Questions and answers on a nanobody against a bacterial dehydratase

The surface this binder covers is a patchwork: a short helical stretch, several loops around it, and a few strand residues. It belongs to hydroxymyristoyl-ACP dehydratase from the Terrabacteria group, an enzyme of bacterial fatty acid synthesis. The binder is a nanobody, a single antibody domain that reaches its target mainly through three loops, CDR1, CDR2 and CDR3. Every structure and every effect on binding described here is an estimate from computer modelling, and none has been tested by experiment.

The target sequence is: MNLFPLERITTIDPGKKAQAWQNVPHTLSFFSTHFPRFPVVPGVLLLGNFAELAAWLLNEQTGQQWKLAGAERVRFMHFVKPGDQMEVAVELKKLSVESALLSGTIQVAGKVVVTARQIRLFPIGKGVDS

The starting nanobody is: EVQLVESGGGLVQAGGSLRLFCAASGFTVRSYFMAWLRQAPGKRREWVALITRLGSTSYADSVKDRFTISRDNAKNTVSLQMNSLKPEDTAIYFCARREPSGGFLWGQGTQVTVSS

Structure prediction before any mutation:
């Protein structure tokens, strides 16, 4: 679920890395219903940021659409709160014609708040034998 | 009139080298995810090497460190340098352009035969 689009998406290191920014507005409806006393961004939404940026990078690399298949070795080190500006980054680790593997980080104010060591995506469409 | 034409195949002894070339017409190789695939007799076509629109490369485990894919944007070609060839590398080698829909546009292929 992508409540707001990533901003200022760029590539680094001949397209192997991408980074983007997302502000966390105070007015997001899930803060009022999900964690009204201690408003924090749920971890599943932070994984959505990784998925969006990874799919964008893979589209730039391949010209195809890609779909998140899973994420592993995800660590949530600090909460993300209303008013935070997230810096989201992913790095392409392995690419084949059938799958891709990336790693990712999210920082707030220069501090790493989330890491994901294994973000897997598959291309949408026909495979090699089709 | 999009077309891919492979060349450079042939017979070579094990341990030898070959360089394959793929000449593209009707499109710019730099704008596409390009790959080399191969098909041995009686087997499924398998990918071998790829080069992305942004220049990243990747290889199947069976050829890693022996094969190198490269792109010449000025000549509009993709090539595959194959070193330390093994009899298991014997196959028809195809240059392919990845389509946005998920398939490939194929060349006619070039035969590589590695003798013992």
């Amino acid at each position: 679920m992508n409540l707001f689009p990533l901003e200022r998406i760029t590539t680094i290191d001949p397209g192997k890395k991408a980074q983007a920014w997302q502000n966390v507005p105070h007015t997001l409806s899930f803060f009022s219903t999900h964690f009204p006393r201690f408003p924090v961004v749920p971890g599943v939404l932070l994984l959505g940021n990784f998925a969006e940026l990874a799919a964008w990078l893979l589209n730039e690399q391949t010209g195809q659409q890609w779909k998140l298949a899973g994420a592993e070795r995800v660590r949530f080190m600090h909460f993300v709160k209303p008013g935070d500006q997230m810096e989201v980054a992913v790095e392409l680790k392995k690419l084949s014609v059938e799958s891709a593997l990336l790693s990712g980080t999210i920082q707030v104010a220069g501090k790493v708040v989330v890491t994901a060591r294994q973000i897997r995506l598959f291309p949408i469409g026909k495979g090699v034998d089709s | 009139e999009v077309q891919l034409v492979e060349s450079g195949g042939g017979l070579v002894q094990a341990g030898g080298s070959l360089r394959l070339f793929c000449a593209a017409s009707g499109f710019t190789v730099r704008s596409y995810f390009m790959a080399w695939l191969r098909q041995a007799p009686g087997k499924r076509r398998e990918w071998v090497a790829l080069i992305t629109r942004l220049g990243s490369t990747s290889y199947a485990d069976s050829v890693k460190d022996r094969f190198t894919i490269s792109r010449d944007n000025a000549k509009n070609t993709v090539s595959l340098q194959m070193n330390s060839l093994k009899p298991e590398d014997t196959a028809i080698y195809f240059c392919a352009r990845r389509e946005p829909s998920g398939g490939f546009l194929w060349g006619q292929g070039t035969q590589v035969t590695v003798s013992s």

Residues are numbered sequentially along each chain, not by an antibody scheme. In the starting model, CDR2 lies along the target's helical stretch, Asn59 to Thr62, while CDR3 meets the loops around Val97 and Lys126. The framework helps too: the binder's Arg44 forms a salt bridge with the target's Asp129, and its Trp47 packs on Ser96 and Val97. Each step below tries one or more substitutions on the running best, which at the outset is this starting design.

Q: Take F33M/T52G. The binder's Phe33, in CDR1, packs on the target's Thr62. Its Thr52, in CDR2, packs on Gln61 and hydrogen-bonds to it. What follows when both change?

A: The modelled interaction gets much weaker, and the running best stays as it was. Met33 still packs on Thr62, but Gly52 hardly reaches Gln61. Glycine has no side chain to replace what threonine offered, which probably accounts for part of the loss; the pair alone cannot say how much.

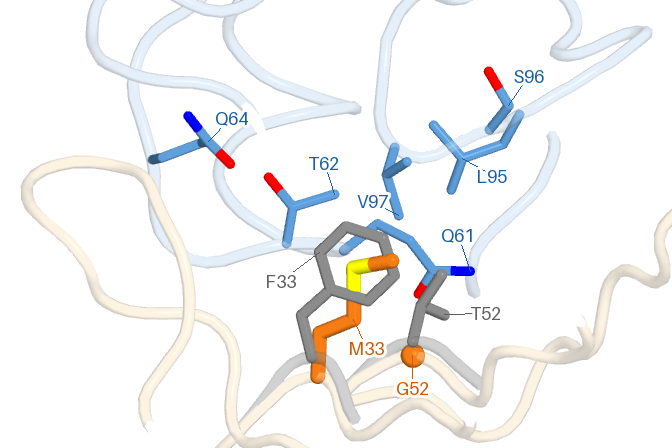
Close-up of F33M/T52G, with the old side chains in gray, the new ones in orange and target residues including Gln61 and Thr62 in blue. In every panel, a dashed line is a polar contact in that particular model; the text counts only contacts that most of the models share.

Q: Now consider F33I/F104I. Phe33 again starts out packed on Thr62, and Phe104, in CDR3, packs on the target's Val97 and Val128. Can a branched aliphatic side chain stand in for an aromatic ring at both places?

A: Here too the modelled interaction becomes much weaker, so both phenylalanines stay. The model does not place either isoleucine reliably, so there are no new contacts to interpret. Losing two aromatic rings at once may be the trouble, but the step does not separate them.

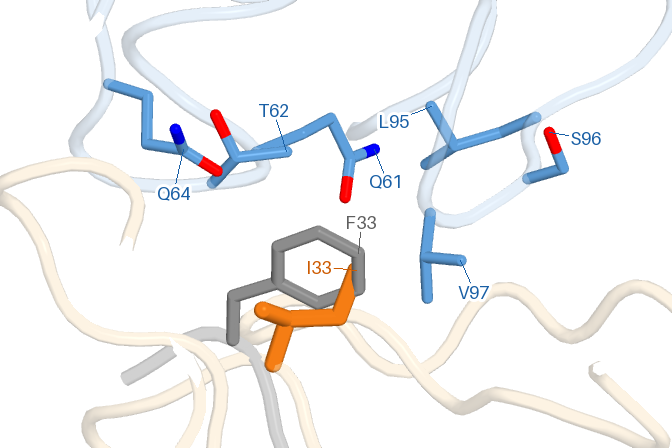
Close-up of F33I, with target residues including Thr62, Ser96 and Val97.

Q: What does L54Y do? Leu54, in CDR2, packs on the target's Glu60 and Gln61, and tyrosine is both larger and able to hydrogen-bond.

A: The modelled interaction gets weaker, and Leu54 is kept. Yet Tyr54 touches more of the target: it packs on Pro14, Gly15, Glu60 and Gln61, and hydrogen-bonds to Glu60. The contacts do not explain the result, a reminder that a longer list of contacts is not the same as better predicted binding.

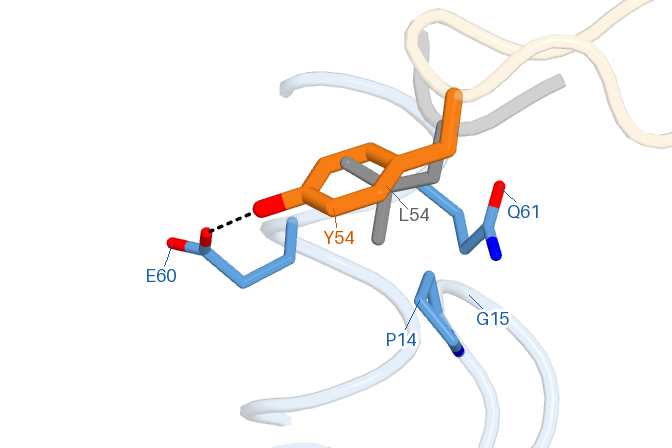
Close-up of L54Y, with the target's Pro14, Gly15, Glu60 and Gln61.

Q: T52V swaps threonine for a side chain of similar size without the hydroxyl. Thr52 both packs on Gln61 and hydrogen-bonds to it. Is the packing enough?

A: Apparently not: the modelled interaction weakens, and Thr52 remains. Val52 still packs on Gln61 but cannot make the hydrogen bond. Next door, the binder's Arg53 loses its side-chain hydrogen bond to the backbone of Asn59 and its packing on Thr62 and Gly63. The likely reason is that the polar Gln61 is better served by a side chain that can hydrogen-bond.

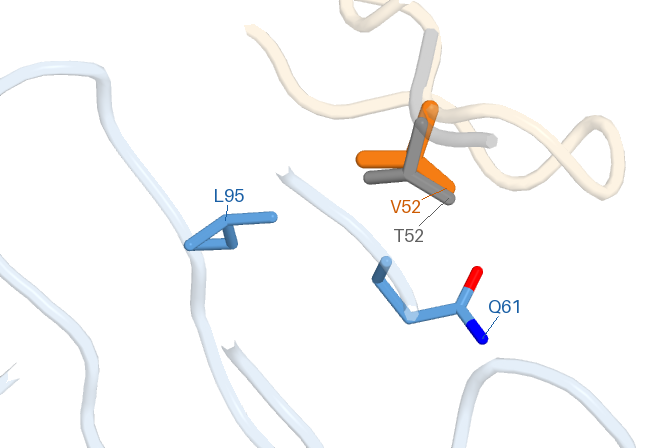
Close-up of T52V, with the target's Gln61 and Leu95.

Q: In F33Y/S101G, Phe33 gains a hydroxyl while Ser101, in CDR3, loses its side chain. Phe33 packs on Thr62; Ser101 makes only slight contact with Ile124, Gly125 and Lys126. How does the pair fare?

A: Much weaker, as the modelled interaction goes, and neither substitution is carried forward. Tyr33 keeps its packing on Thr62 and even gains a side-chain hydrogen bond to the backbone of Ser96, while Gly101 retains only a faint touch on Gly125. These small changes do not account for so large a drop, and the two substitutions cannot be told apart.

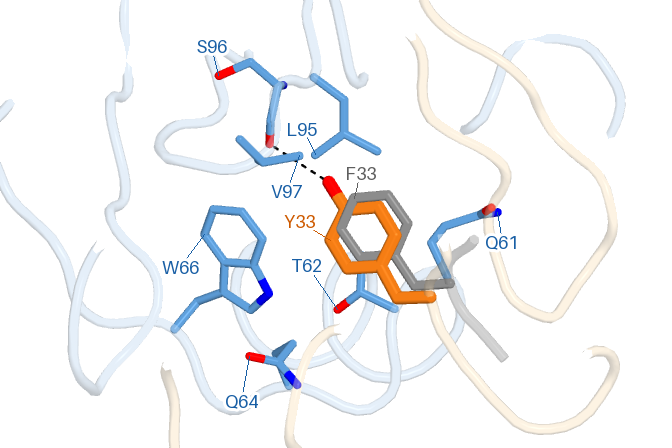
Close-up of F33Y, with target residues including Thr62, Ser96 and Val97.

Q: What does T52G do by itself? Thr52 is still the residue that packs on and hydrogen-bonds to Gln61.

A: The modelled interaction gets weaker, though less severely than when F33M came along with it, and Thr52 stays. Gly52 scarcely meets Gln61. The backbones of Leu54 and Ser101 pick up hydrogen bonds, to Gln61 and Lys126, but Leu37 in the framework no longer packs on Val128. As with valine, the missing side-chain hydrogen bond is the simplest explanation.

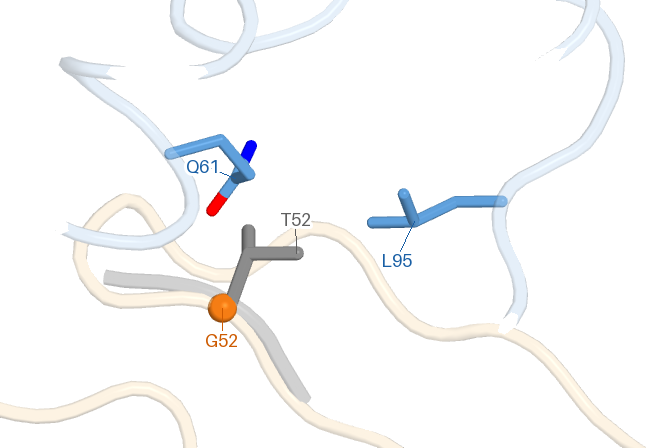
Close-up of T52G on its own, with the target's Gln61 and Leu95.

Q: T52G/G103S pairs that same glycine with a small polar residue in CDR3. Thr52 holds Gln61 as before, and Gly103 only grazes Lys126. Does the serine compensate?

A: It does not. The modelled interaction becomes much weaker, and the running best is unchanged. Neither new residue is placed with confidence, so their contacts cannot be read. The drop is larger than for T52G alone, which hints that G103S adds harm in this setting.

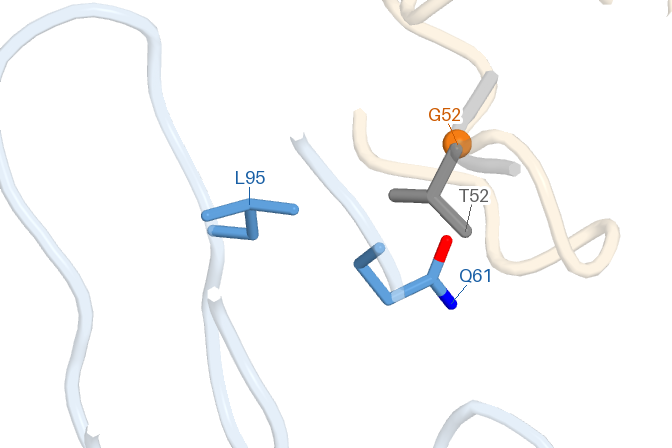
Close-up of T52G from the T52G/G103S pair, with the target's Gln61 and Leu95.

Q: L50I/L54A alters two CDR2 leucines. Leu50 packs on the target's Leu95 and Ser96, and Leu54 on Glu60 and Gln61. What if one is reshaped and the other trimmed?

A: The modelled interaction weakens, and both leucines are kept. Ile50 packs just where Leu50 did. Ala54 packs on Pro14 instead, while its backbone hydrogen-bonds to Gln61. Arg53 shifts as well, exchanging the backbone of Asn59 for that of Glu60 and losing its packing on Thr62 and Gly63. Alanine's small size may leave the helical stretch less well covered, but the pair does not prove it.

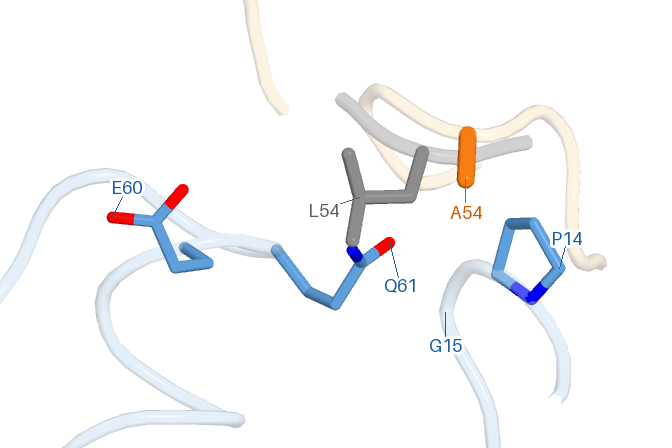
Close-up of L54A, with the target's Pro14, Gly15, Glu60 and Gln61.

Q: R98A removes a long, charged side chain from CDR3. Arg98 packs on Gln64 and hydrogen-bonds to it, and its side chain also hydrogen-bonds to the backbone of Val97 and Lys126. Can the interface do without all that?

A: It can: the modelled interaction gets stronger, and R98A joins the running best. Ala98 still packs on Gln64, the backbones of Glu99 and Gly103 now hydrogen-bond to Gln64, and Trp106 packs on Val128. One plausible reason is that arginine's positive charge sat poorly near the positively charged Lys126.

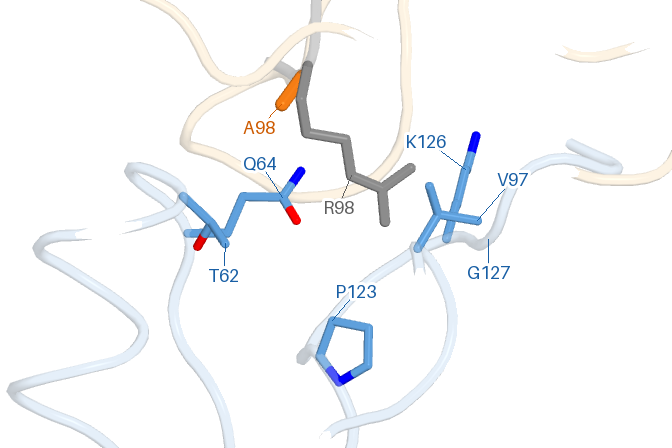
Close-up of R98A, with target residues including Gln64, Val97 and Lys126.

Q: With Ala98 in place, L54V shortens Leu54, which now packs on Gly15, Glu60 and Gln61. Does the smaller side chain matter?

A: Hardly; the modelled interaction stays about the same, and leucine is retained. Val54 makes only light contact with Pro14, Gly15, Glu60 and Gln61. Since the packing thins out at no clear cost, this position seems to tolerate some loss of bulk.

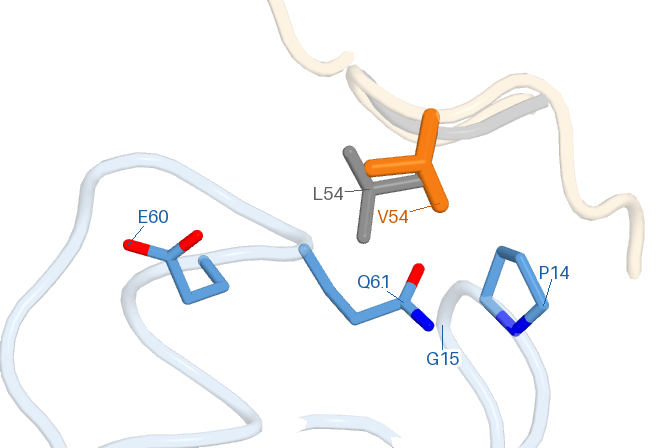
Close-up of L54V, with the target's Pro14, Gly15, Glu60 and Gln61.

Q: R53Q replaces a charged side chain with a shorter, neutral one. Arg53, in CDR2, hydrogen-bonds through its side chain to the backbone of Asn59, pairs backbone to backbone with Gln61, and packs on Gln61, Thr62 and Gly63. Is glutamine an adequate substitute?

A: The modelled interaction gets much weaker, and Arg53 stays. No trustworthy placement emerges for Gln53, so its contacts are unknown. Glutamine is still polar, so the loss probably reflects arginine's greater length, its charge, or both.

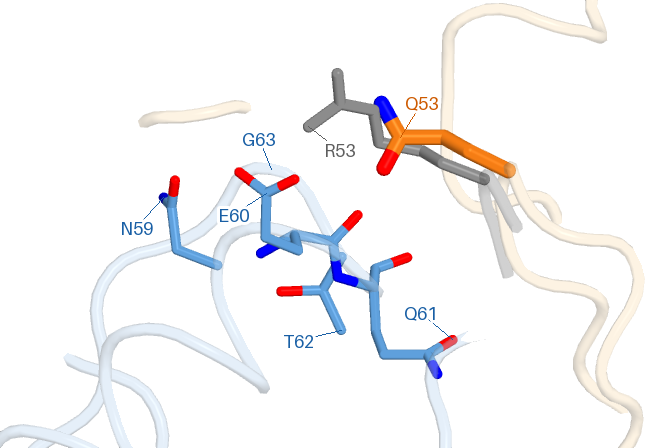
Close-up of R53Q, the variant laid onto the earlier design's pose, with the target's Asn59 to Gly63.

Q: F33M/F104Y revisits both phenylalanines. In the running best, Phe33 packs on Thr62 and Val97, and Phe104 on Val97 and Val128. What if one becomes flexible and the other gains a hydroxyl?

A: This time the modelled interaction gets stronger, and both substitutions are carried forward. Met33 packs on Thr62 alone, while Tyr104 packs on Val97, Gly127 and Val128. Arg53 adds a side-chain hydrogen bond to the backbone of Glu60 but no longer packs on Gly63, and a backbone bond between Gly103 and Lys126 disappears. Tyrosine keeps the aromatic ring and extends its contact, which may help, though the gain belongs to the pair.

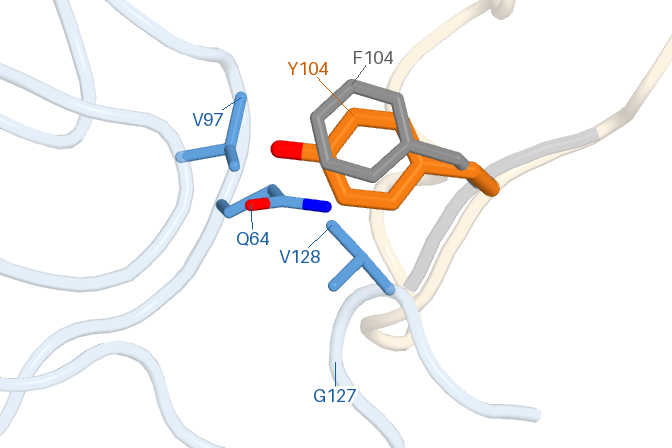
Close-up of F104Y, with the target's Gln64, Val97, Gly127 and Val128.

Q: Does L54Y behave differently on this new background? Leu54 packs here on Glu60 and Gln61.

A: Somewhat: the modelled interaction is now about level with the running best, where earlier it was weaker. Leucine still stays, as nothing is gained. Tyr54 packs on Thr11, Pro14, Gly15, Glu60 and Gln61 and hydrogen-bonds to Glu60, while Arg53 stops packing on Thr62. The added and lost contacts may roughly cancel.

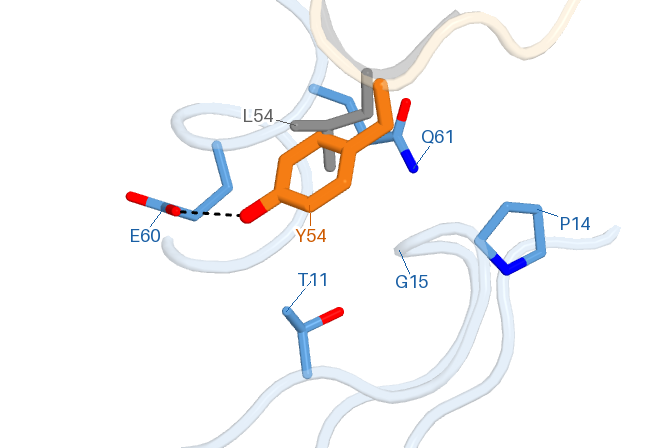
Close-up of L54Y on the newer background, with target residues including Thr11, Pro14 and Glu60.

Q: S101N/G103R places bulkier polar side chains at the tip of CDR3. Ser101 just brushes Ile124, and the backbone of Gly103 hydrogen-bonds to Gln64. Is there anything to be won?

A: Nothing noticeable; the modelled interaction is essentially unchanged, and the running best keeps Ser101 and Gly103. Asn101 lightly touches Ile124 and Gly125. Arg103 lightly touches Gln64, Gly127 and Asp129, but the hydrogen bond to Gln64 is gone. Why that loss costs so little, the contacts do not show.

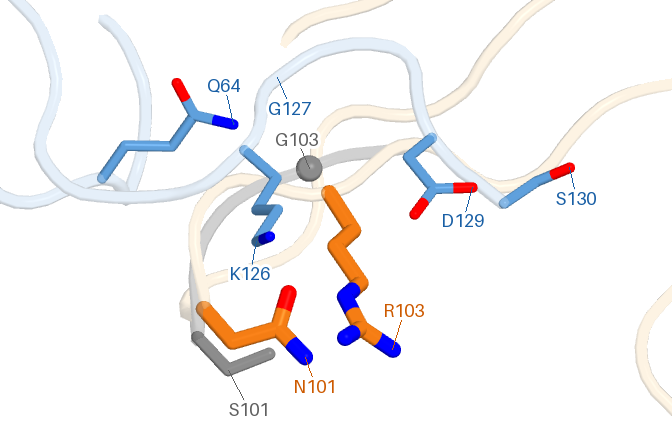
Close-up of S101N/G103R, with target residues including Gln64, Lys126 and Asp129.

Q: S101T/G102M tries more bulk in the same loop. Ser101 grazes Ile124, and Gly102 makes slight contact with Gln64, Ile124, Gly125 and Lys126. Does filling in help?

A: The modelled interaction gets weaker, and neither substitution is kept. Thr101 lightly meets Gln65, Ile124, Gly125 and Lys126, and Met102 packs on Lys126. More contact again fails to bring a stronger prediction. The added bulk may strain a close fit, but that is only a guess.

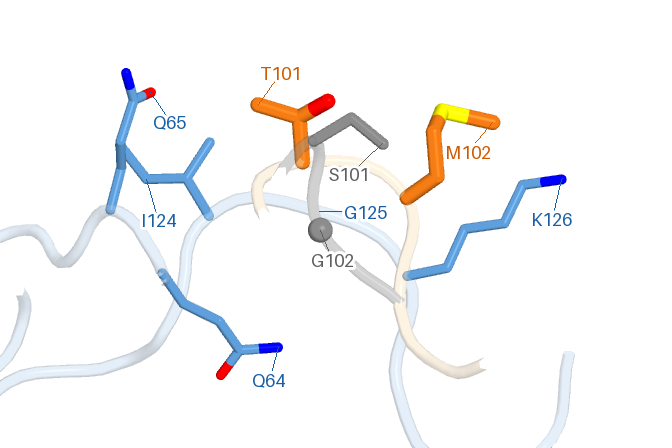
Close-up of S101T/G102M, with target residues including Gln65, Ile124 and Lys126.

Q: S56I puts a greasy side chain near the edge of CDR2. Ser56 barely contacts the target's Pro14, Lys16 and Gln61. Is there room for something larger and less polar?

A: There is, it seems: the modelled interaction gets stronger, and S56I enters the running best. Ile56 packs on Lys16, though Arg53 gives up its packing on Thr62. Lysine has a long hydrocarbon portion beneath its charge, and isoleucine can probably cover it better than small, polar serine.

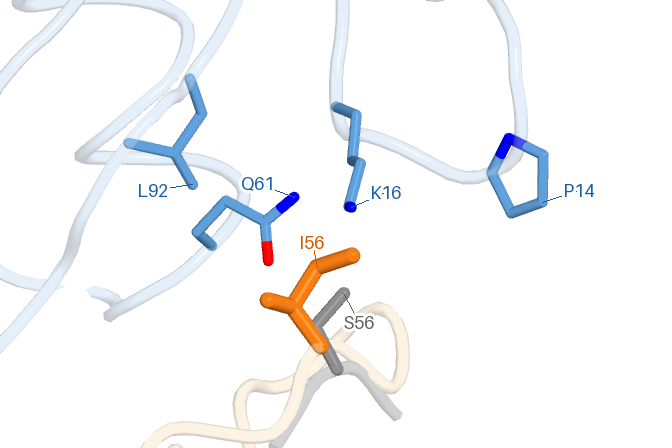
Close-up of S56I, with the target's Pro14, Lys16, Gln61 and Leu92.

The best design overall is therefore the starting nanobody with R98A, F33M, F104Y and S56I, and its modelled interaction is much stronger than at the start. Its sequence is: EVQLVESGGGLVQAGGSLRLFCAASGFTVRSYMMAWLRQAPGKRREWVALITRLGITSYADSVKDRFTISRDNAKNTVSLQMNSLKPEDTAIYFCARAEPSGGYLWGQGTQVTVSS

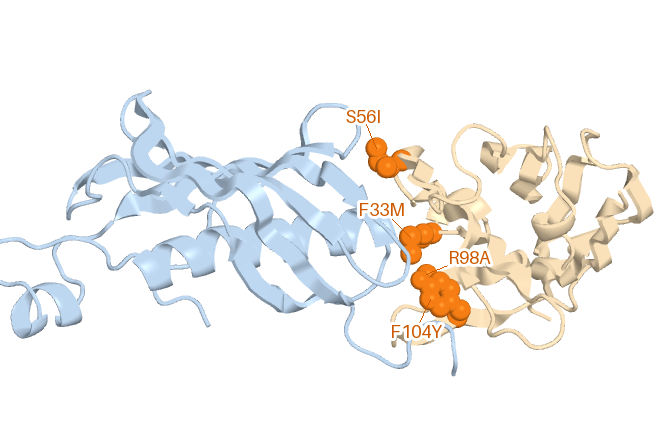
The whole final complex, with the target in pale blue, the binder in pale orange and the side chains that differ from the start as orange spheres.

What does this target want from a binder? Along the helical stretch, the predictions favor a threonine at 52, whose side chain can hydrogen-bond to Gln61; valine and glycine both fall short. They favor arginine at 53, reaching the backbone of Asn59 and Glu60, with glutamine a poor replacement. Position 54 is more forgiving: leucine serves well, valine is neutral, and tyrosine depends on the background. At 56, an apolar side chain over Lys16 is favored over serine.

Around Val97 and Val128, an aromatic residue at 104 looks best, with tyrosine part of a successful pair and isoleucine part of a failed one. Position 33 is harder to judge, because it never changes alone: methionine appears in both a weaker and a stronger pair. At 98, small alanine is preferred to arginine, even though arginine makes more hydrogen bonds of its own. Leu50, Trp47, Arg44 and Ser58 hold steady contacts in the final model, the last through a side-chain hydrogen bond to the backbone of Leu95, but only Leu50 is ever varied, and never by itself.

As for what to avoid, the predictions speak against removing the hydroxyl at 52, shortening Arg53, and adding bulk at 101 and 102 together. Changes at 101 and 103 bring no gain in any combination tried. Above all, a new contact is a reason to look closer, not proof of a better binder.